Designing a nanobody against a bacterial transcriptional repressor

The target was a bacterial transcriptional repressor, possibly a single domain of a larger protein. Its site comprised polar helical and loop residues, a strand with exposed hydrophobic side chains, and a cysteine-containing stretch near the C terminus. All structures and outcomes here were predicted by computer, and none was verified experimentally.

Target sequence: MTRDTKQRRAIREVFTREHRPLSTDEVLDAGRMLVPSLGIATVYRTINSLSAEGWIHPVDLPGEPARYERCGKPHHHHFICRGCGLAFDVAACPEDVERLAPPGFAVDAHELVLYGRCPGCCQA

Starting nanobody sequence: DVQLVESGGGLVQPGGSLRLSCAASGDIDGILLSGWYRQAPGKQRELVATITSFGRTNYADSVKGRFTISRDNAKNTVYLQMNSLRPEDTAVYYCNALKRLDDYDHTVYWGQGTLVTVSS

Here is the predicted structure of the unmutated complex.
Amino acid sequence: MTRDTKQRRAIREVFTREHRPLSTDEVLDAGRMLVPSLGIATVYRTINSLSAEGWIHPVDLPGEPARYERCGKPHHHHFICRGCGLAFDVAACPEDVERLAPPGFAVDAHELVLYGRCPGCCQA
Amino acid sequence: DVQLVESGGGLVQPGGSLRLSCAASGDIDGILLSGWYRQAPGKQRELVATITSFGRTNYADSVKGRFTISRDNAKNTVYLQMNSLRPEDTAVYYCNALKRLDDYDHTVYWGQGTLVTVSS
Repeated sequence: MTRDTKQRRAIREVFTREHRPLSTDEVLDAGRMLVPSLGIATVYRTINSLSAEGWIHPVDLPGEPARYERCGKPHHHHFICRGCGLAFDVAACPEDVERLAPPGFAVDAHELVLYGRCPGCCQA
Repeated sequence: DVQLVESGGGLVQPGGSLRLSCAASGDIDGILLSGWYRQAPGKQRELVATITSFGRTNYADSVKGRFTISRDNAKNTVYLQMNSLRPEDTAVYYCNALKRLDDYDHTVYWGQGTLVTVSS
């Protein structure tokens, strides 16, 4: 059972407003805009608690720090902007991804990650 | 819709300073990233600096250590403090904002620009 503290509510609000995968550092920075005394240890504990409840889940992206996002989204993938460092959700999934596997292999899961520059970081 | 209005441009001597402002109004919820760009005559528009909604900043190499981007959430305003100005900083400066429309769709809004002239 987890208390509904000011810190916990602030961290939930951060995830609700951002609608994208967030690292622990991003959660801390954004959470401090709501609760200035928020510490990194509280962020870790709260993320662990919210993950255990199934409210958020980890998003493990190759070469990236651990990120987390709200549960309950349809199957989706991710885009990492190398300009600003933000992670974005990508709705599209290639059809027939399972056909990339060798014949007779059964695919249980796949991950797609795109890297580039978001519209706010692209040069005209 | 979001409106962005730049101000603070002008004529300044080399080595001088200017502070640009970008005030946002309208439907500003969902802005994830704000930035400053510049375009010198006959050149491509180039990124100068960005700031995320939670304060993380990035700078072009040509301006690091001289320019500082910041934000005032109460005023919905993003600033560019430009110090140690050089003639090559002469350009029209534009602000922009990346706004999330829904989980998967984003759009960028641009201001009209403010002219900065650095000349001796």

Residues were numbered sequentially along each chain, without an antibody numbering scheme. Every mutation was made in the binder, on the current lead, which was initially the starting nanobody.

1. The first design changed T to E at position 52 in CDR2, where threonine rested against target L86. Computationally, it bound less favorably than the current lead. Glutamate still touched L86 but lay near target E26. Repulsion between the two acids probably contributed, and several other contacts disappeared, although binder R56 gained a salt bridge to target D29.

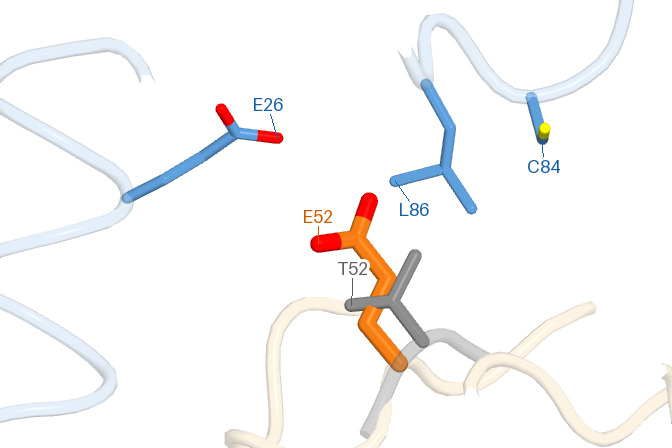
T to E at position 52 with target E26, C84 and L86, showing the old side chain in gray, the new in orange and target residues in blue. Dashes in these pictures mark polar contacts in a single prediction; some don't hold up in repeat predictions, and the text doesn't count them.

2. In CDR3, H to Y at position 106 replaced a ring lying against target F88. In silico, affinity was essentially unchanged, and histidine stayed. Tyrosine kept the contact and added a hydrogen bond to the backbone of target D89, which may merely have offset lost bonds to water.

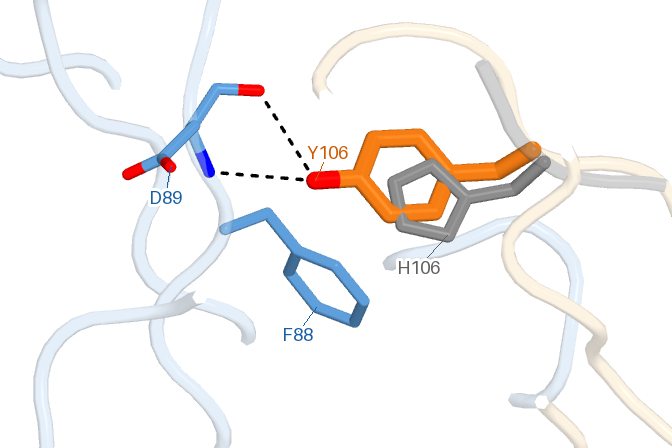
H to Y at position 106 with target F88 and D89.

3. This design combined F to Y at position 54 with L to I at position 98. The phenylalanine touched target E26, D29, A30 and L86, and the leucine touched target F88, C118 and P119. Predicted binding was greatly diminished. No reliable binding arrangement emerged, and neither mutation could be singled out.

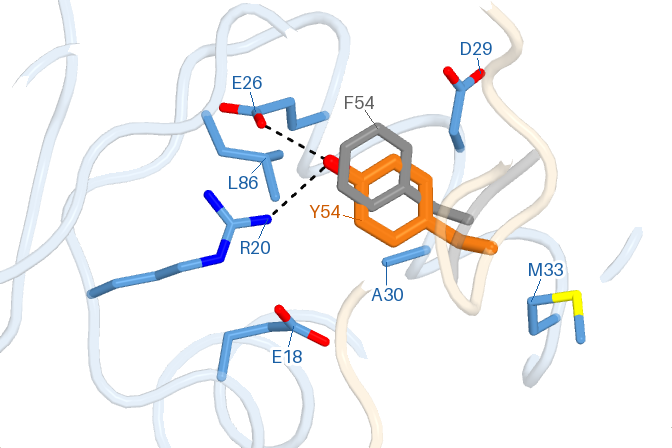
F to Y at position 54 with target residues including E26, D29, A30 and L86.

4. Y to R at position 104 replaced a CDR3 ring spanning target H76, D89, V90 and A91. The modelled complex was less stable. Arginine touched only A91 and formed no salt bridge with D89, suggesting that a flexible, charged chain covered this surface poorly.

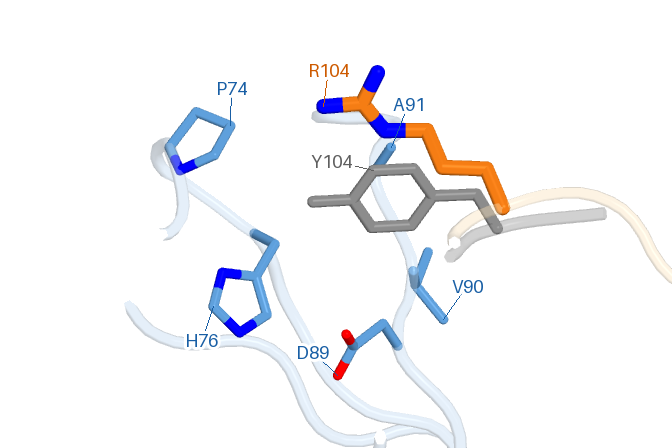
Y to R at position 104 with target P74, H76, D89, V90 and A91.

5. L to V at position 33 accompanied S to Y at position 53. The CDR1 leucine contacted target C84 and G120, while the CDR2 serine hydrogen-bonded to target E18. The computed effect on binding was strongly unfavorable. Without a dependable model of the complex, the cause remained unresolved.

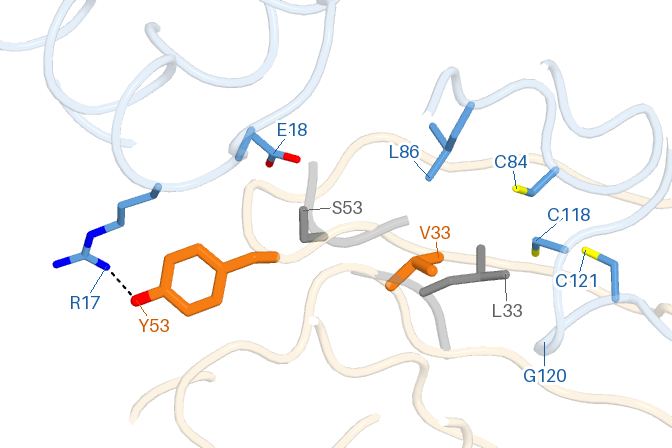
L to V at position 33 and S to Y at position 53 with target residues including E18, C84 and G120.

6. F to N at position 54 replaced the ring lying across target E26, D29, A30 and L86. This design was predicted to fall behind the current lead. Asparagine retained E26 and D29 but lost the nonpolar A30 and L86, so it was probably too small and polar to substitute for the ring.

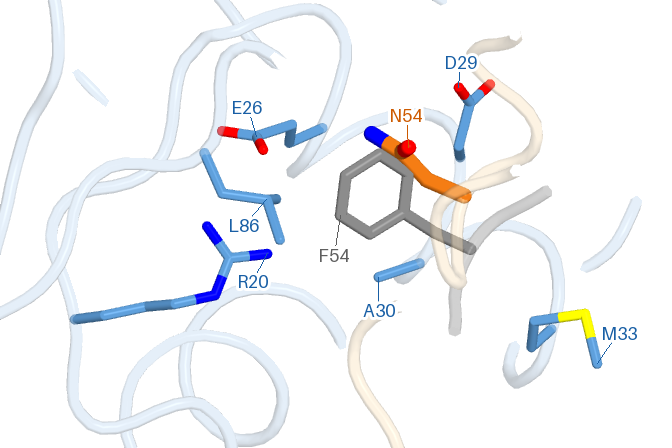
F to N at position 54 with target residues including E26, D29, A30 and L86.

7. S to W at position 53 was paired with R to Q at position 100. The serine hydrogen-bonded to target E18, while the CDR3 arginine bonded to the backbone of target R17 and touched H19. Computationally, this binder compared favorably and became the current lead, carrying both mutations forward. Tryptophan preserved the E18 bond and added packing against target E18, A30 and M33. Glutamine bonded to the H19 backbone, and binder R56 formed a salt bridge with target D29. Burial of the large indole ring plausibly helped, but the mutations were not separated.

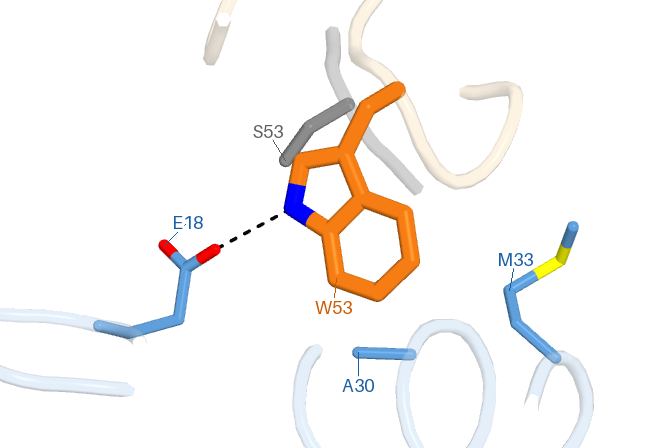
S to W at position 53 with target E18, A30 and M33.

8. The next design combined T to N at position 52 with F to K at position 54. The threonine now only grazed target L86, and the phenylalanine covered target E26, D29 and A30. In silico, affinity fell sharply. No credible complex was obtained, despite the acids available to lysine. Losing the ring may have mattered, as in design 6, but either mutation could have been responsible.

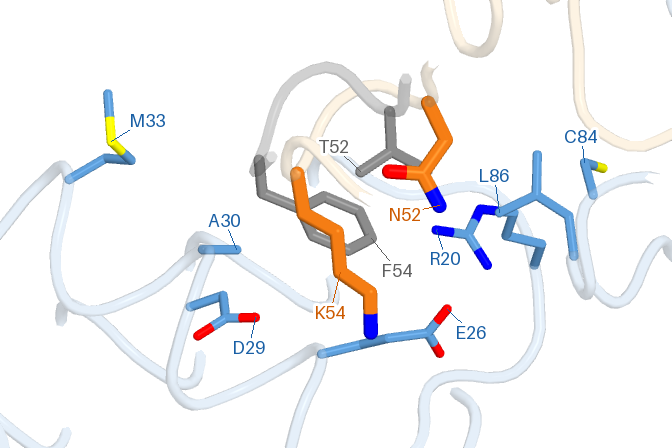
T to N at position 52 and F to K at position 54 with target residues including E26, D29, A30 and L86.

9. Y to L at position 104 revisited the ring over target H76, D89, V90 and A91. Predicted binding was diminished. Leucine kept these contacts except H76. Together with design 4, this suggested that tyrosine's broad, flat ring mattered beyond simple hydrophobicity.

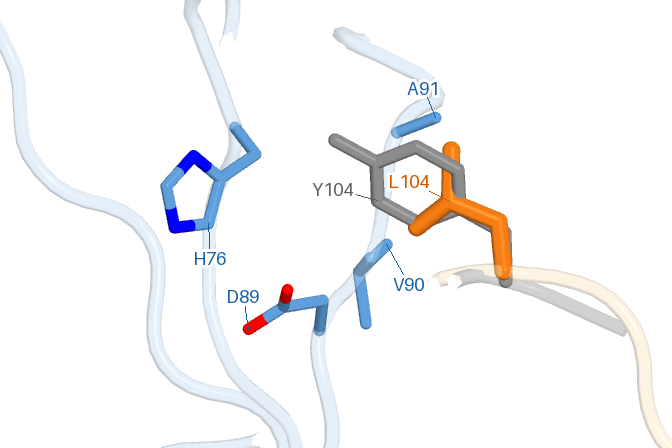
Y to L at position 104 with target H76, D89, V90 and A91.

10. Two CDR3 mutations came together, N to F at position 96 and V to L at position 108. The asparagine lightly brushed target P119 and G120, and the valine contacted P119. The modelled complex was more stable, and this design became the current lead. Phenylalanine settled against G120, leucine reached target Q123 as well as P119, and binder framework residues Y37 and R45 gained hydrogen bonds to the Q123 backbone. The larger nonpolar side chains probably filled space beside the target's C-terminal stretch, though their separate contributions were not established here.

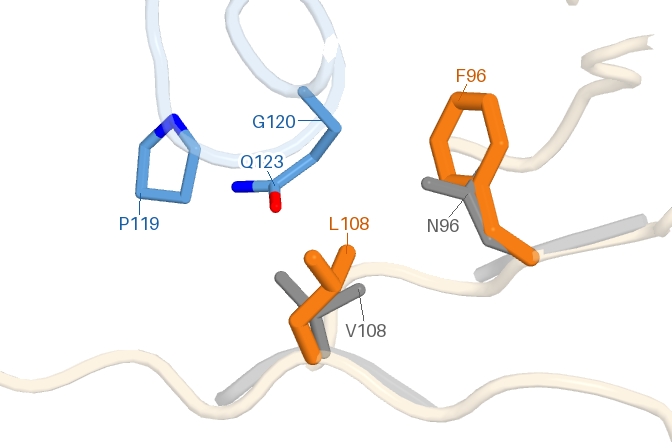
N to F at position 96 and V to L at position 108 with target P119, G120 and Q123.

11. L to R at position 32 was combined with L to Y at position 98. The first leucine contacted target R20, L86 and F88, and the second contacted target F88 and P119. The computed effect was severely unfavorable, with no trustworthy placement of the binder. Positive charge near R20 or crowding by tyrosine were possible causes, but neither was isolated.

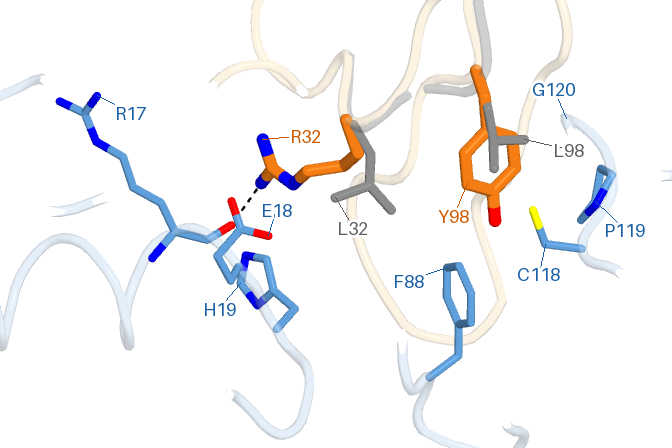
L to R at position 32 and L to Y at position 98 with target residues including H19, F88 and P119.

12. F to Y at position 54 was made alone, on the ring covering target E26, D29 and A30. The design was predicted to come out ahead and became the current lead. Tyrosine kept that packing and added hydrogen bonds to target R20 and E26, probably because its hydroxyl can both donate and accept them. This cast suspicion on isoleucine 98 in design 3, although the surrounding binder had since changed.

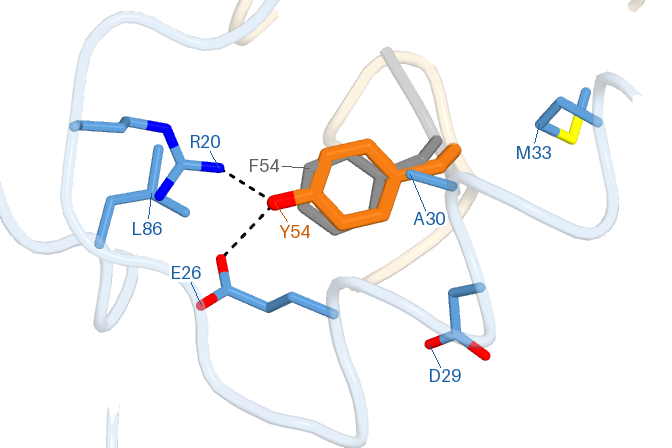
F to Y at position 54 with target residues including R20, E26, D29 and A30.

13. Y to F at position 54 accompanied R to K at position 56. The tyrosine hydrogen-bonded to target R20 and E26, and the arginine paired with target D29. Computationally, this binder compared unfavorably with the current lead. The hydrogen bonds and salt bridge vanished, lysine only skimmed target C84 and G85, and binder L32 lost its packing. Design 12 suggested that the missing hydroxyl explained at least part of the decline, leaving lysine's share uncertain.

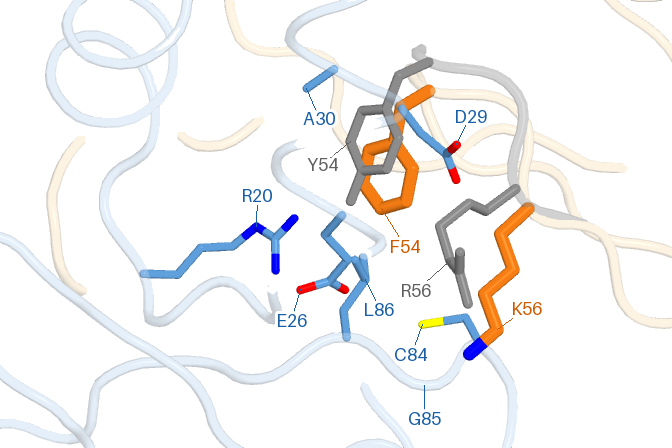
Y to F at position 54 and R to K at position 56 with target residues including R20, E26, D29, C84 and G85.

14. L to K at position 98 replaced the leucine resting on target P119. In silico, affinity dropped steeply, and the complex could not be modelled with confidence. A charge was probably poorly accommodated on this nonpolar surface. Designs carrying isoleucine or tyrosine here had also fared very badly, hinting that shape mattered too, but both included a second mutation.

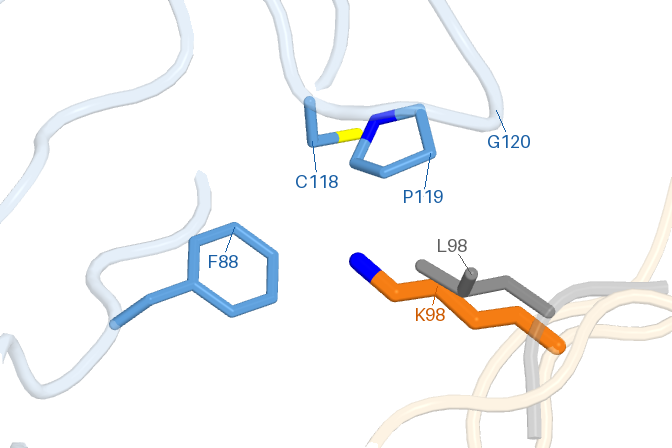
L to K at position 98 with target F88, C118, P119 and G120.

15. L to V at position 108 shortened the side chain touching target P119 and Q123. Predicted binding was practically unaffected, and leucine stayed. Valine retained only P119, while binder Y37 gained packing against target C121. The extra reach to Q123 seemed dispensable, pointing to F96 as the likelier source of the gain in design 10.

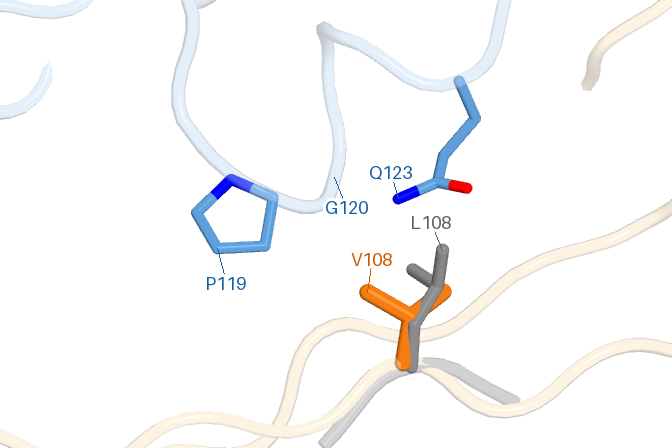
L to V at position 108 with target P119, G120 and Q123.

Design 12 was the best overall, with a confidently modelled interface and predicted binding far better than at the start. It carried the mutations to W53, Y54, F96, Q100 and L108.

Final nanobody sequence: DVQLVESGGGLVQPGGSLRLSCAASGDIDGILLSGWYRQAPGKQRELVATITWYGRTNYADSVKGRFTISRDNAKNTVYLQMNSLRPEDTAVYYCFALKQLDDYDHTLYWGQGTLVTVSS

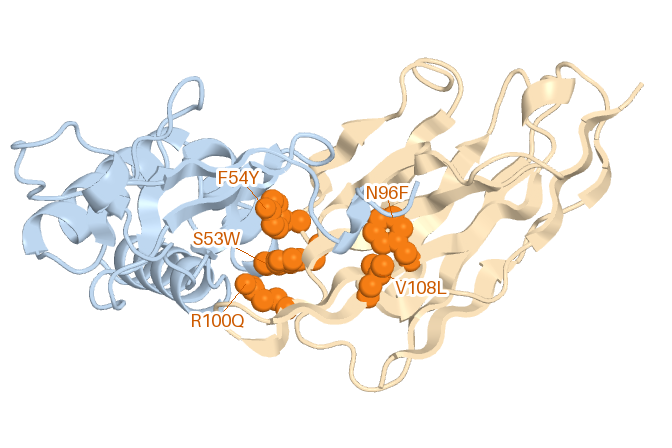
The final complex, with the target in pale blue, the binder in pale orange and side chains differing from the start as orange spheres.

Against the target's helical patch, the predictions favored aromatic rings able to form hydrogen bonds. Binder Y54 covered target E26, D29 and A30 while bonding to R20 and E26. Binder W53, introduced together with Q100, covered target A30 and M33 while bonding to E18. Binder R56 supplied a positive partner for target D29, and Q100 bonded to target H19.

Elsewhere, they favored mostly nonpolar coverage: binder L32 on target L86 and F88, Y104 along target D89 to A91, L98 on target P119 and probably F96 on target G120. Binder Y37 and R45 hydrogen-bonded to the target's C-terminal backbone. Position 106 accepted histidine or tyrosine, and position 108 leucine or valine.

The predictions argued against an acid at binder position 52, a small polar residue at 54, lysine at 98, and arginine or leucine in place of the ring at 104.